The target was a DUF2285 domain-containing protein from Hyphomicrobiales.

Target sequence: MPKQPNSHIANAAPTSSVPTGYDEDRMLTYIRLLDASAEGTDWREVARIVLHIDPEREPERAFRAWATHLARARWMTRKRNELRQLHDEWWG

Starting minibinder: MKEETRERIKAILEEYEKKIIEIKKSGRGPEEKQEIIDNLAILFAIAEDDGEDDLQERVFKIAELA

Predicted starting complex, target first:
Amino acid sequence: MPKQPNSHIANAAPTSSVPTGYDEDRMLTYIRLLDASAEGTDWREVARIVLHIDPEREPERAFRAWATHLARARWMTRKRNELRQLHDEWWG
Amino acid sequence: MKEETRERIKAILEEYEKKIIEIKKSGRGPEEKQEIIDNLAILFAIAEDDGEDDLQERVFKIAELA
Repeated sequence: MPKQPNSHIANAAPTSSVPTGYDEDRMLTYIRLLDASAEGTDWREVARIVLHIDPEREPERAFRAWATHLARARWMTRKRNELRQLHDEWWG
Repeated sequence: MKEETRERIKAILEEYEKKIIEIKKSGRGPEEKQEIIDNLAILFAIAEDDGEDDLQERVFKIAELA
């Protein structure tokens, strides 16, 4: 059952081995998560600010949303780099 | 998830918990703490993708310590 989405953010990011429509719709969110991670921002504050989940009221939901979306964002960055490298090798 | 992989992840989580406790006591090593937390996110996502509920809970509890 979907909870009311905070800007249409699921409680957990997709786990598909290929990018999905959700991933495309949430690219700005993923970029913000990667930026916050690089700056060392506490995951609770990232969940509050980027994902709109209150980590004091719903700590487990906040962590799950943060962890899965951050992992997905990193996977997509790595996957895009792999596909671009293969494309360059193929057409280069 | 293969049993060998599960045991390796458990060992990693034990080490991460020890390191987080040490970092909190010392107040030193914020970059190491952030690296551990980022790795916890990856381990959580792997555990959830494989339906490993016990590992998911263990990861969350360690992140809560931080």

All structures and binding outcomes below were computed, not measured.

Round 1 tried A63I+E64L in helix 3 of the starting binder, the first parent, which had no reliable pose from which to read contacts. The predicted verdict was reduced binding. The variant had no reliable pose either, leaving the loss unexplained.

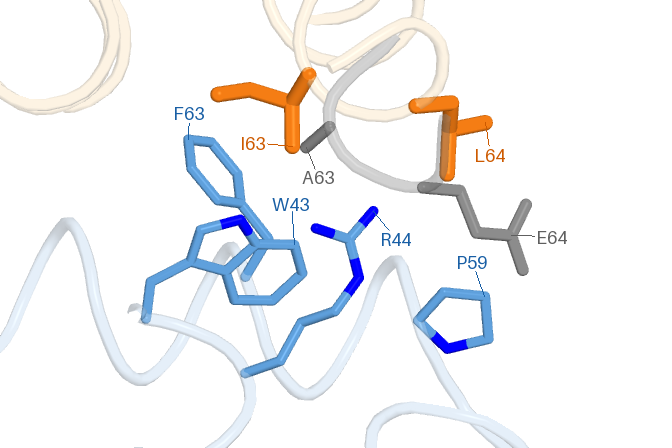
A63I+E64L with target Trp43, Arg44, Pro59 and Phe63; close-ups show old side chains in gray, new ones in orange and target residues in blue. Each close-up shows one of several predicted models, with close polar atoms joined by dashes; only those that persist from model to model count as bonds in the text.

Round 2 tried A63V alone, again with no known contacts for the alanine. Against the parent, the variant lost on predicted affinity. Its placement remained too uncertain to show why.

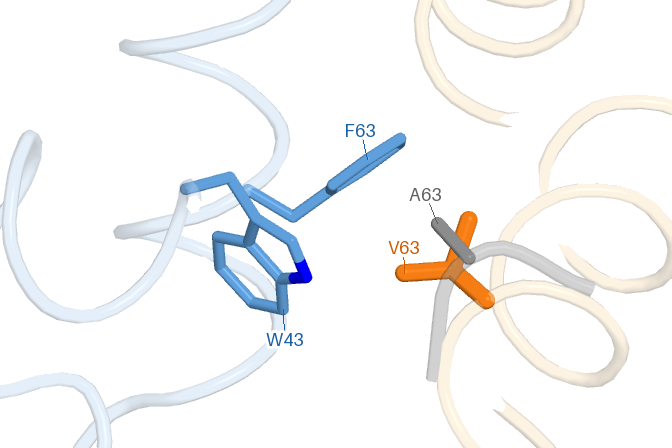
A63V with target Trp43 and Phe63.

Round 3 made E57R+V59Y, reversing a charge and adding an aromatic ring in helix 3. The pair appeared to leave modelled affinity lower. No dependable interface emerged, and neither edit could be singled out.

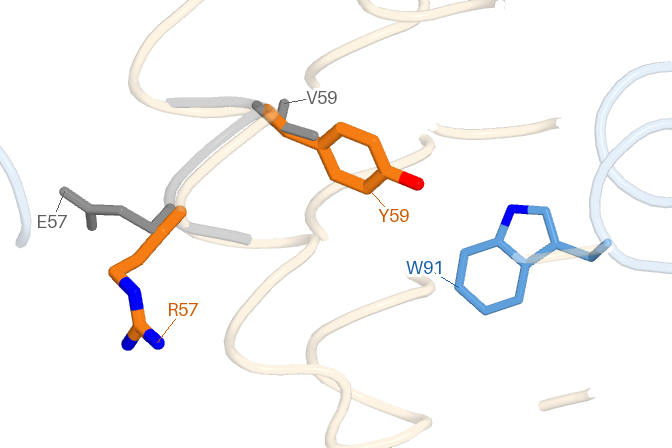
E57R+V59Y with target Trp91, the parent overlaid on the variant's pose.

Round 4 applied A66S to the binder's C-terminal residue. In simulations, the variant bound about as favorably as the parent, which was retained. Ser66 only grazed target Trp43 and Arg44, probably too lightly to matter.

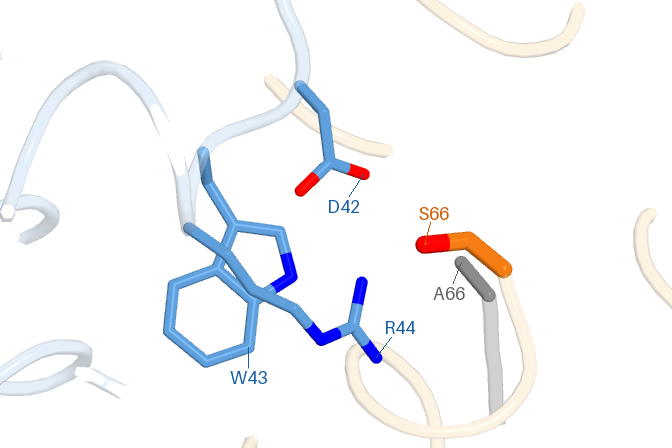
A66S with target Asp42, Trp43 and Arg44.

Round 5 moved to helix 2 with D38L+F44I, replacing an acid and an aromatic ring with aliphatic side chains. The computed verdict was weaker binding. There were no trustworthy contacts to account for it.

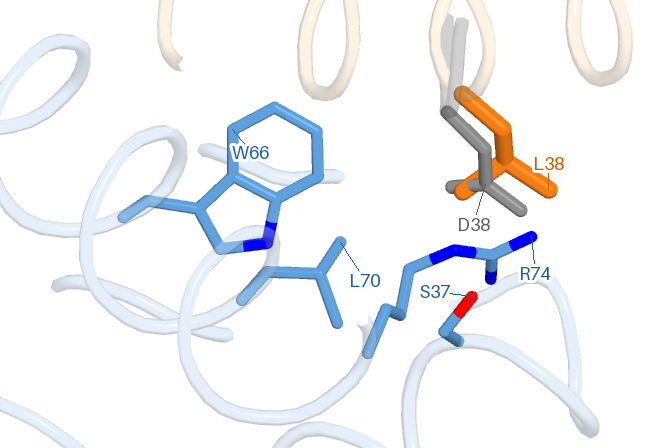
D38L with target Ser37, Trp66, Leu70 and Arg74.

Round 6 placed two leucines a turn apart in helix 2 through A41L+F44L. The variant trailed the parent on predicted affinity. It found no convincing pose, so the cause stayed open.

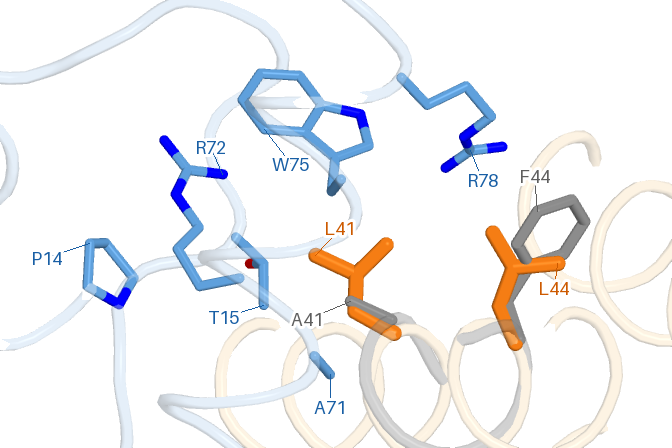
A41L+F44L with target Thr15, Ala71, Trp75 and Arg78, the parent overlaid on the variant's pose.

Round 7 combined a new positive charge in helix 2 with a shorter acid in helix 3, as I37R+E57D. These edits seemed to lower the expected affinity. Neither new residue could be located against the target with confidence.

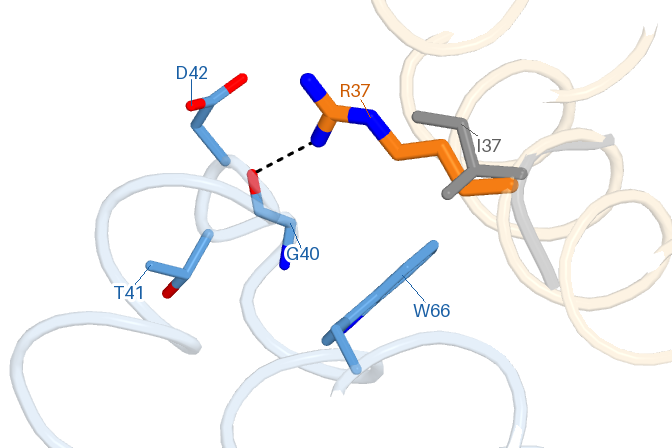
I37R with target Gly40, Thr41, Asp42 and Trp66, the parent overlaid on the variant's pose.

Round 8 put charges at two nonpolar positions of helix 2 with A41K+F44E. The modelled variant bound less favorably than the parent, still the starting sequence. Losing hydrophobic surface may have hurt, but the pose was too uncertain to tell.

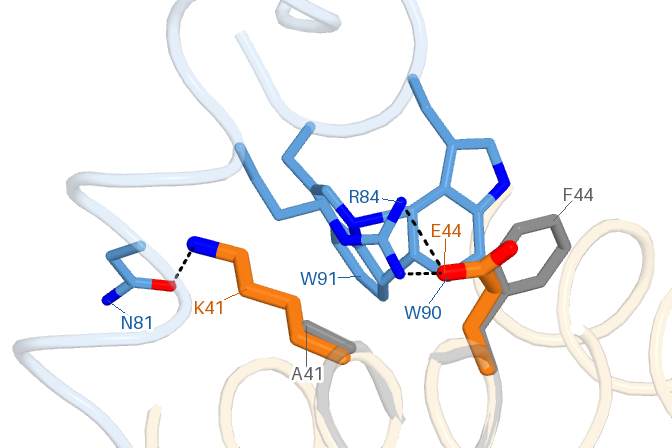
A41K+F44E with target Asn81, Arg84, Trp90 and Trp91, the parent overlaid on the variant's pose.

Round 9 tried I37M+A66S, in helix 2 and at the C-terminus, where neither old residue had assignable contacts. The predicted verdict was improved binding, and the variant became the parent. In a now credible pose, Met37 lay against target Trp43 and Trp66, while Ser66 brushed target Asp42, Trp43 and Arg44. Since A66S alone had tied, methionine was the likely source of the gain, perhaps because its flexible, unbranched chain could fit against both rings.

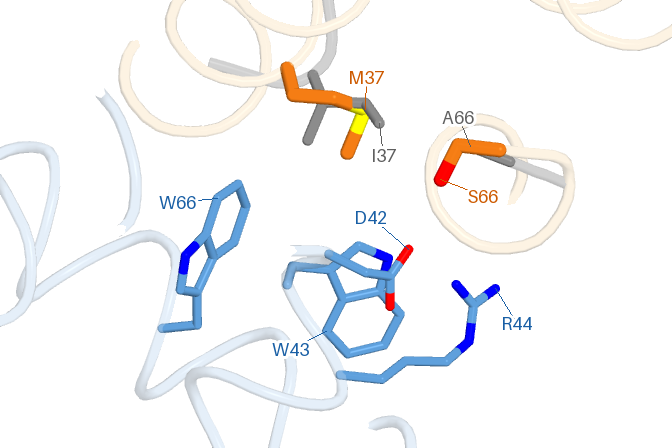
I37M+A66S with target Asp42, Trp43, Arg44 and Trp66.

Round 10 made M37W+D49Q in helix 2. Met37 had contacted the two target tryptophans, and binder Asp49 had hydrogen-bonded to target Thr15. Against the new parent, the variant lost heavily on predicted affinity. The pose became unreliable, possibly through crowding by the added ring, a disturbed hydrogen bond, or both.

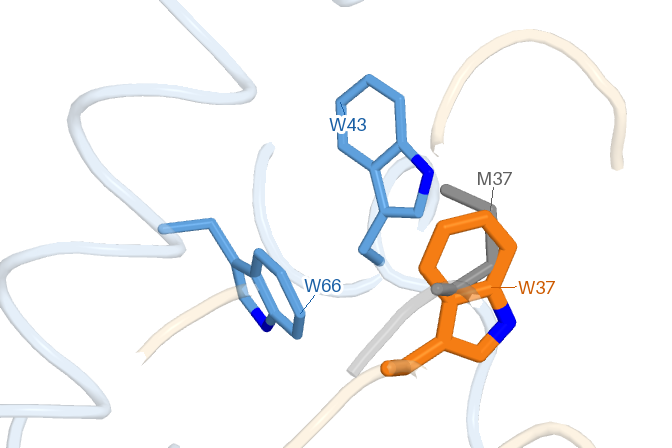
M37W with target Trp43 and Trp66.

Round 11 tested F60H in helix 3, where the phenylalanine had rested on target Pro59, Glu60 and Phe63. The edit appeared to leave computed affinity lower. His60 had no dependable placement, suggesting that a smaller, more polar ring could not hold this patch in this parent.

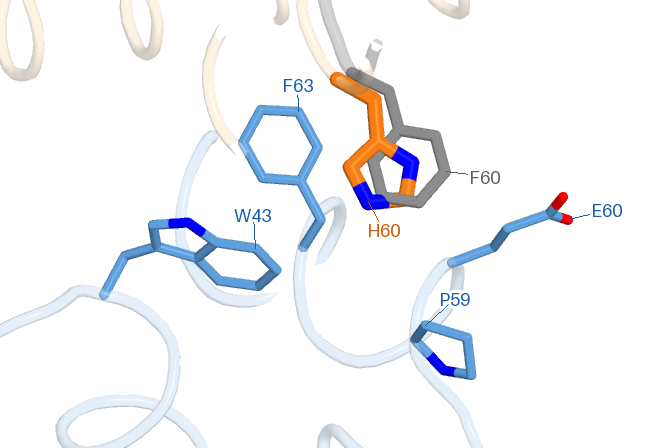
F60H with target Trp43, Pro59, Glu60 and Phe63.

Round 12 tried A41L+E64Y. Ala41 had nestled against target Trp66, Ala67 and Leu70, while binder Glu64 had shared a backbone hydrogen bond with target Arg44. In simulations, the variant bound far less favorably than the parent. No clear pose survived. Leucine may have overfilled an alanine-sized space, though the tyrosine could also have been responsible.

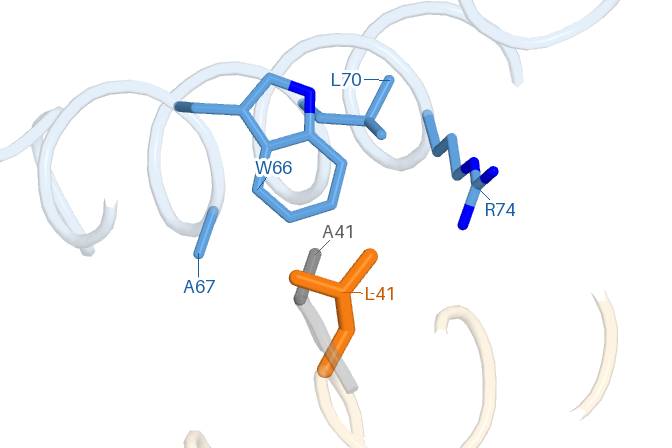
A41L with target Trp66, Ala67, Leu70 and Arg74.

Round 13 made F60M, replacing the ring that lay on target Pro59, Glu60 and Phe63. The computed verdict was greatly reduced binding. The binder's position became uncertain, which suggested that hydrophobicity alone could not stand in for a flat, rigid ring.

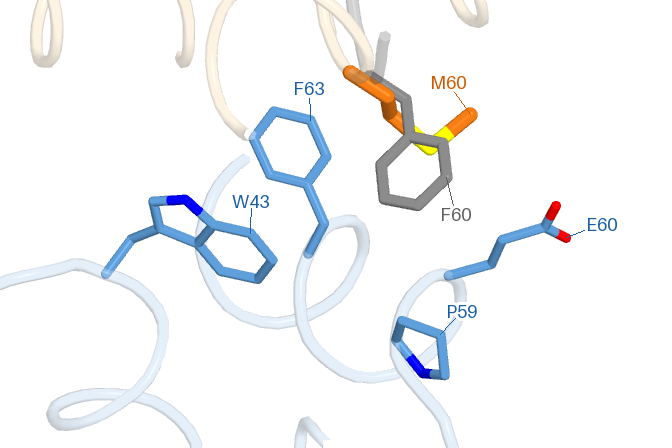
F60M with target Trp43, Pro59, Glu60 and Phe63.

Round 14 tried A45L+V59T. Ala45 in helix 2 had skimmed target Thr68 and Ala71, and Val59 in helix 3 had leaned on target Phe63. The variant fell far behind the parent on predicted affinity. It lacked a settled pose, and either leucine's bulk or threonine's hydroxyl at a nonpolar contact could have been the cause.

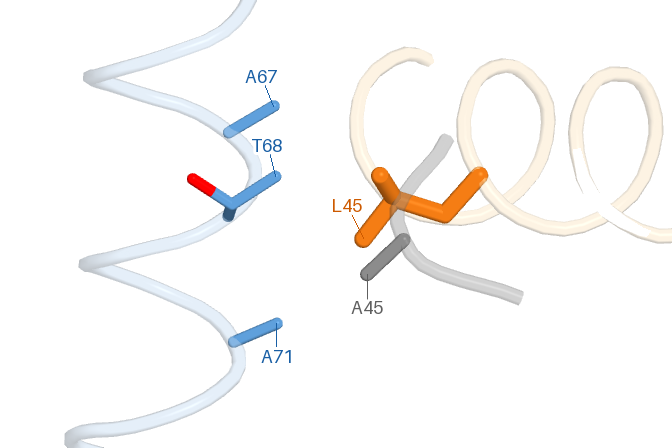
A45L with target Ala67, Thr68 and Ala71.

Round 15 tested I42E in helix 2, where the isoleucine had made only slight contact with target Ala71. The edit seemed to leave modelled affinity much higher, and it joined I37M+A66S in the parent. Glu42 packed against target Ala71 and formed salt bridges with target Arg74 and Arg78. The gain probably came from pairing an acid with two positive charges that isoleucine could not complement.

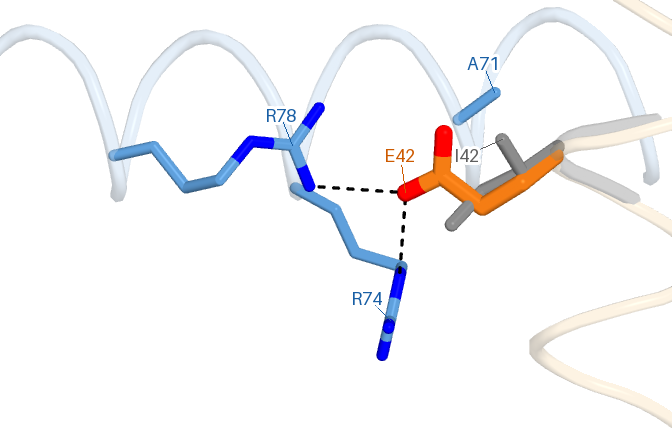
I42E with target Ala71, Arg74 and Arg78.

Round 16 applied F60D to the phenylalanine still contacting target Pro59, Glu60 and Phe63. The simulated variant bound far less favorably than the new parent. No reliable pose remained. Aspartate presumably gave up the ring's packing and may also have been repelled by target Glu60.

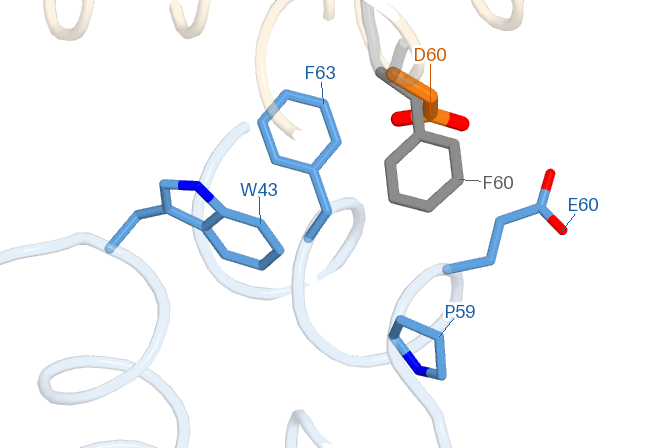
F60D with target Trp43, Pro59, Glu60 and Phe63, the variant overlaid on the parent's pose.

Round 17 tested V59Y alone, at the valine touching target Phe63. The predicted verdict was sharply reduced binding. The complex became poorly defined, plausibly because tyrosine was too large for the space valine had occupied.

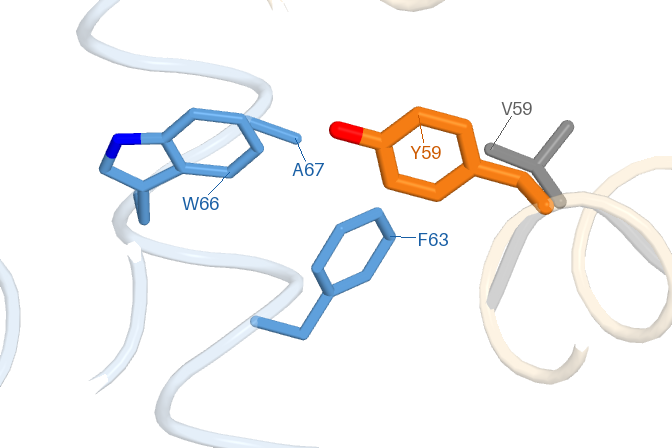
V59Y with target Phe63, Trp66 and Ala67, the variant overlaid on the parent's pose.

Round 18 made F44Y in helix 2, where the ring had lain across target Phe63, Arg64, Ala67 and Thr68. The variant roughly tied with the parent on predicted affinity and was not adopted. Tyr44 touched the same residues, so the shared ring probably did the work and the hydroxyl added little.

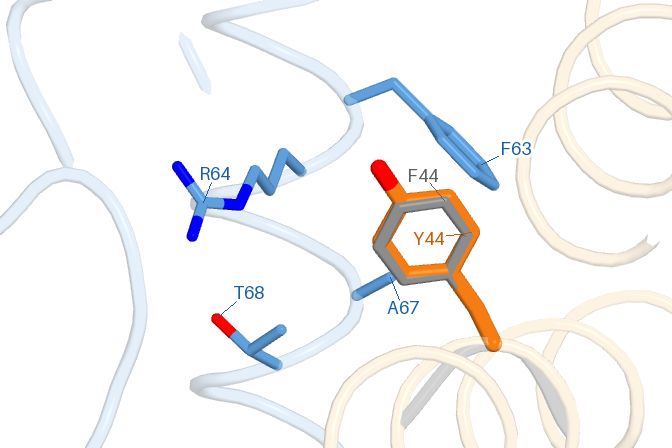
F44Y with target Phe63, Arg64, Ala67 and Thr68.

Round 19 tried D38I+F60H. Asp38 had hydrogen-bonded to target Ser37 and formed a salt bridge with target Arg74, while binder Phe60 had covered target Pro59, Glu60 and Phe63. The pair appeared to leave computed affinity about where it was, and the parent stayed. Ile38 lost both polar interactions but still touched target Arg74, and His60 kept the phenylalanine's partners. Elsewhere, binder Gln34 gained a hydrogen bond to the backbone of target Ser37, and binder Glu64 gained contact with target Trp43 and a salt bridge to target Arg44. These may have offset the losses. Why histidine was tolerated here, unlike in round 11, was unresolved, since both I42E and D38I were now present.

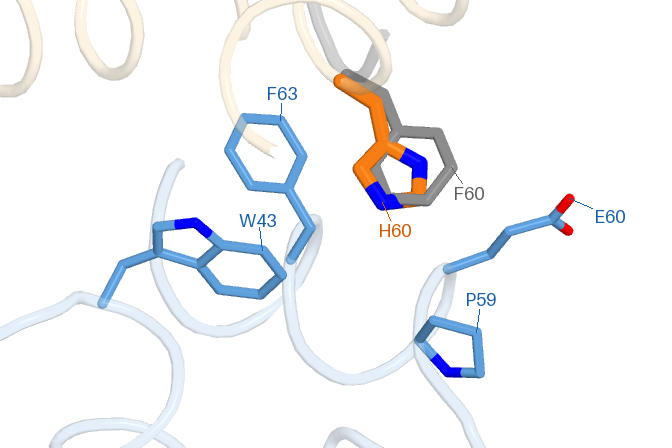
F60H with target Trp43, Pro59, Glu60 and Phe63.

The best design overall came from round 15 and carried I37M+I42E+A66S. It had a confidently modelled interface and was predicted to bind far better than the starting sequence.

Final design: MKEETRERIKAILEEYEKKIIEIKKSGRGPEEKQEIMDNLAELFAIAEDDGEDDLQERVFKIAELS

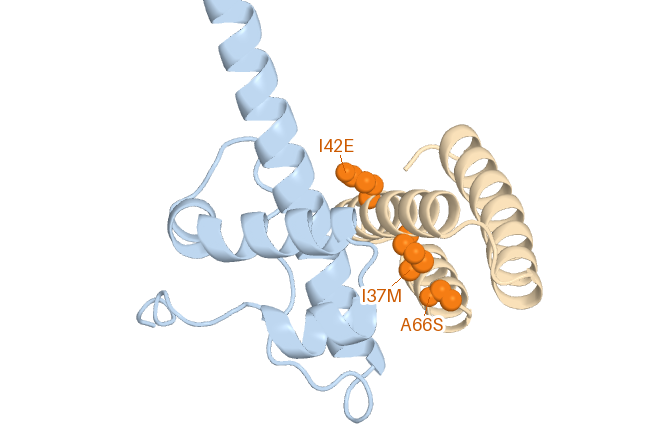
The whole final complex, with the target in pale blue, the binder in pale orange and side chains that differ from the start as orange spheres.

The predictions favored a closely fitted nonpolar face on binder helices 2 and 3, covering target Trp43, Phe63 and Trp66. That meant a flexible methionine at binder position 37, small residues at Ala41, Val59 and Ala63, and aromatic rings at 44 and 60. Phenylalanine and tyrosine served about equally at 44. Phenylalanine was safest at 60, where histidine passed in only one combination.

Around that face, the predictions favored acids opposite the target's arginines, most clearly binder Glu42 against target Arg74 and Arg78. Binder Asp38 also paired with target Arg74, though it was replaceable alongside F60H. Binder Glu48 met target Arg64 and binder Asp49 met target Thr15, but neither contact was tested in isolation. Binder Ser66 seemed to add little, and binder Glu57 remained close to the like-charged target Glu60.

The edits most clearly disfavored were methionine or aspartate at binder position 60 and tyrosine at 59. Larger side chains at 37, 41 and 45 also accompanied large predicted losses, although always with a second edit. Enlarging binder Ala63 was disfavored too, but was tried only before a reliable pose existed.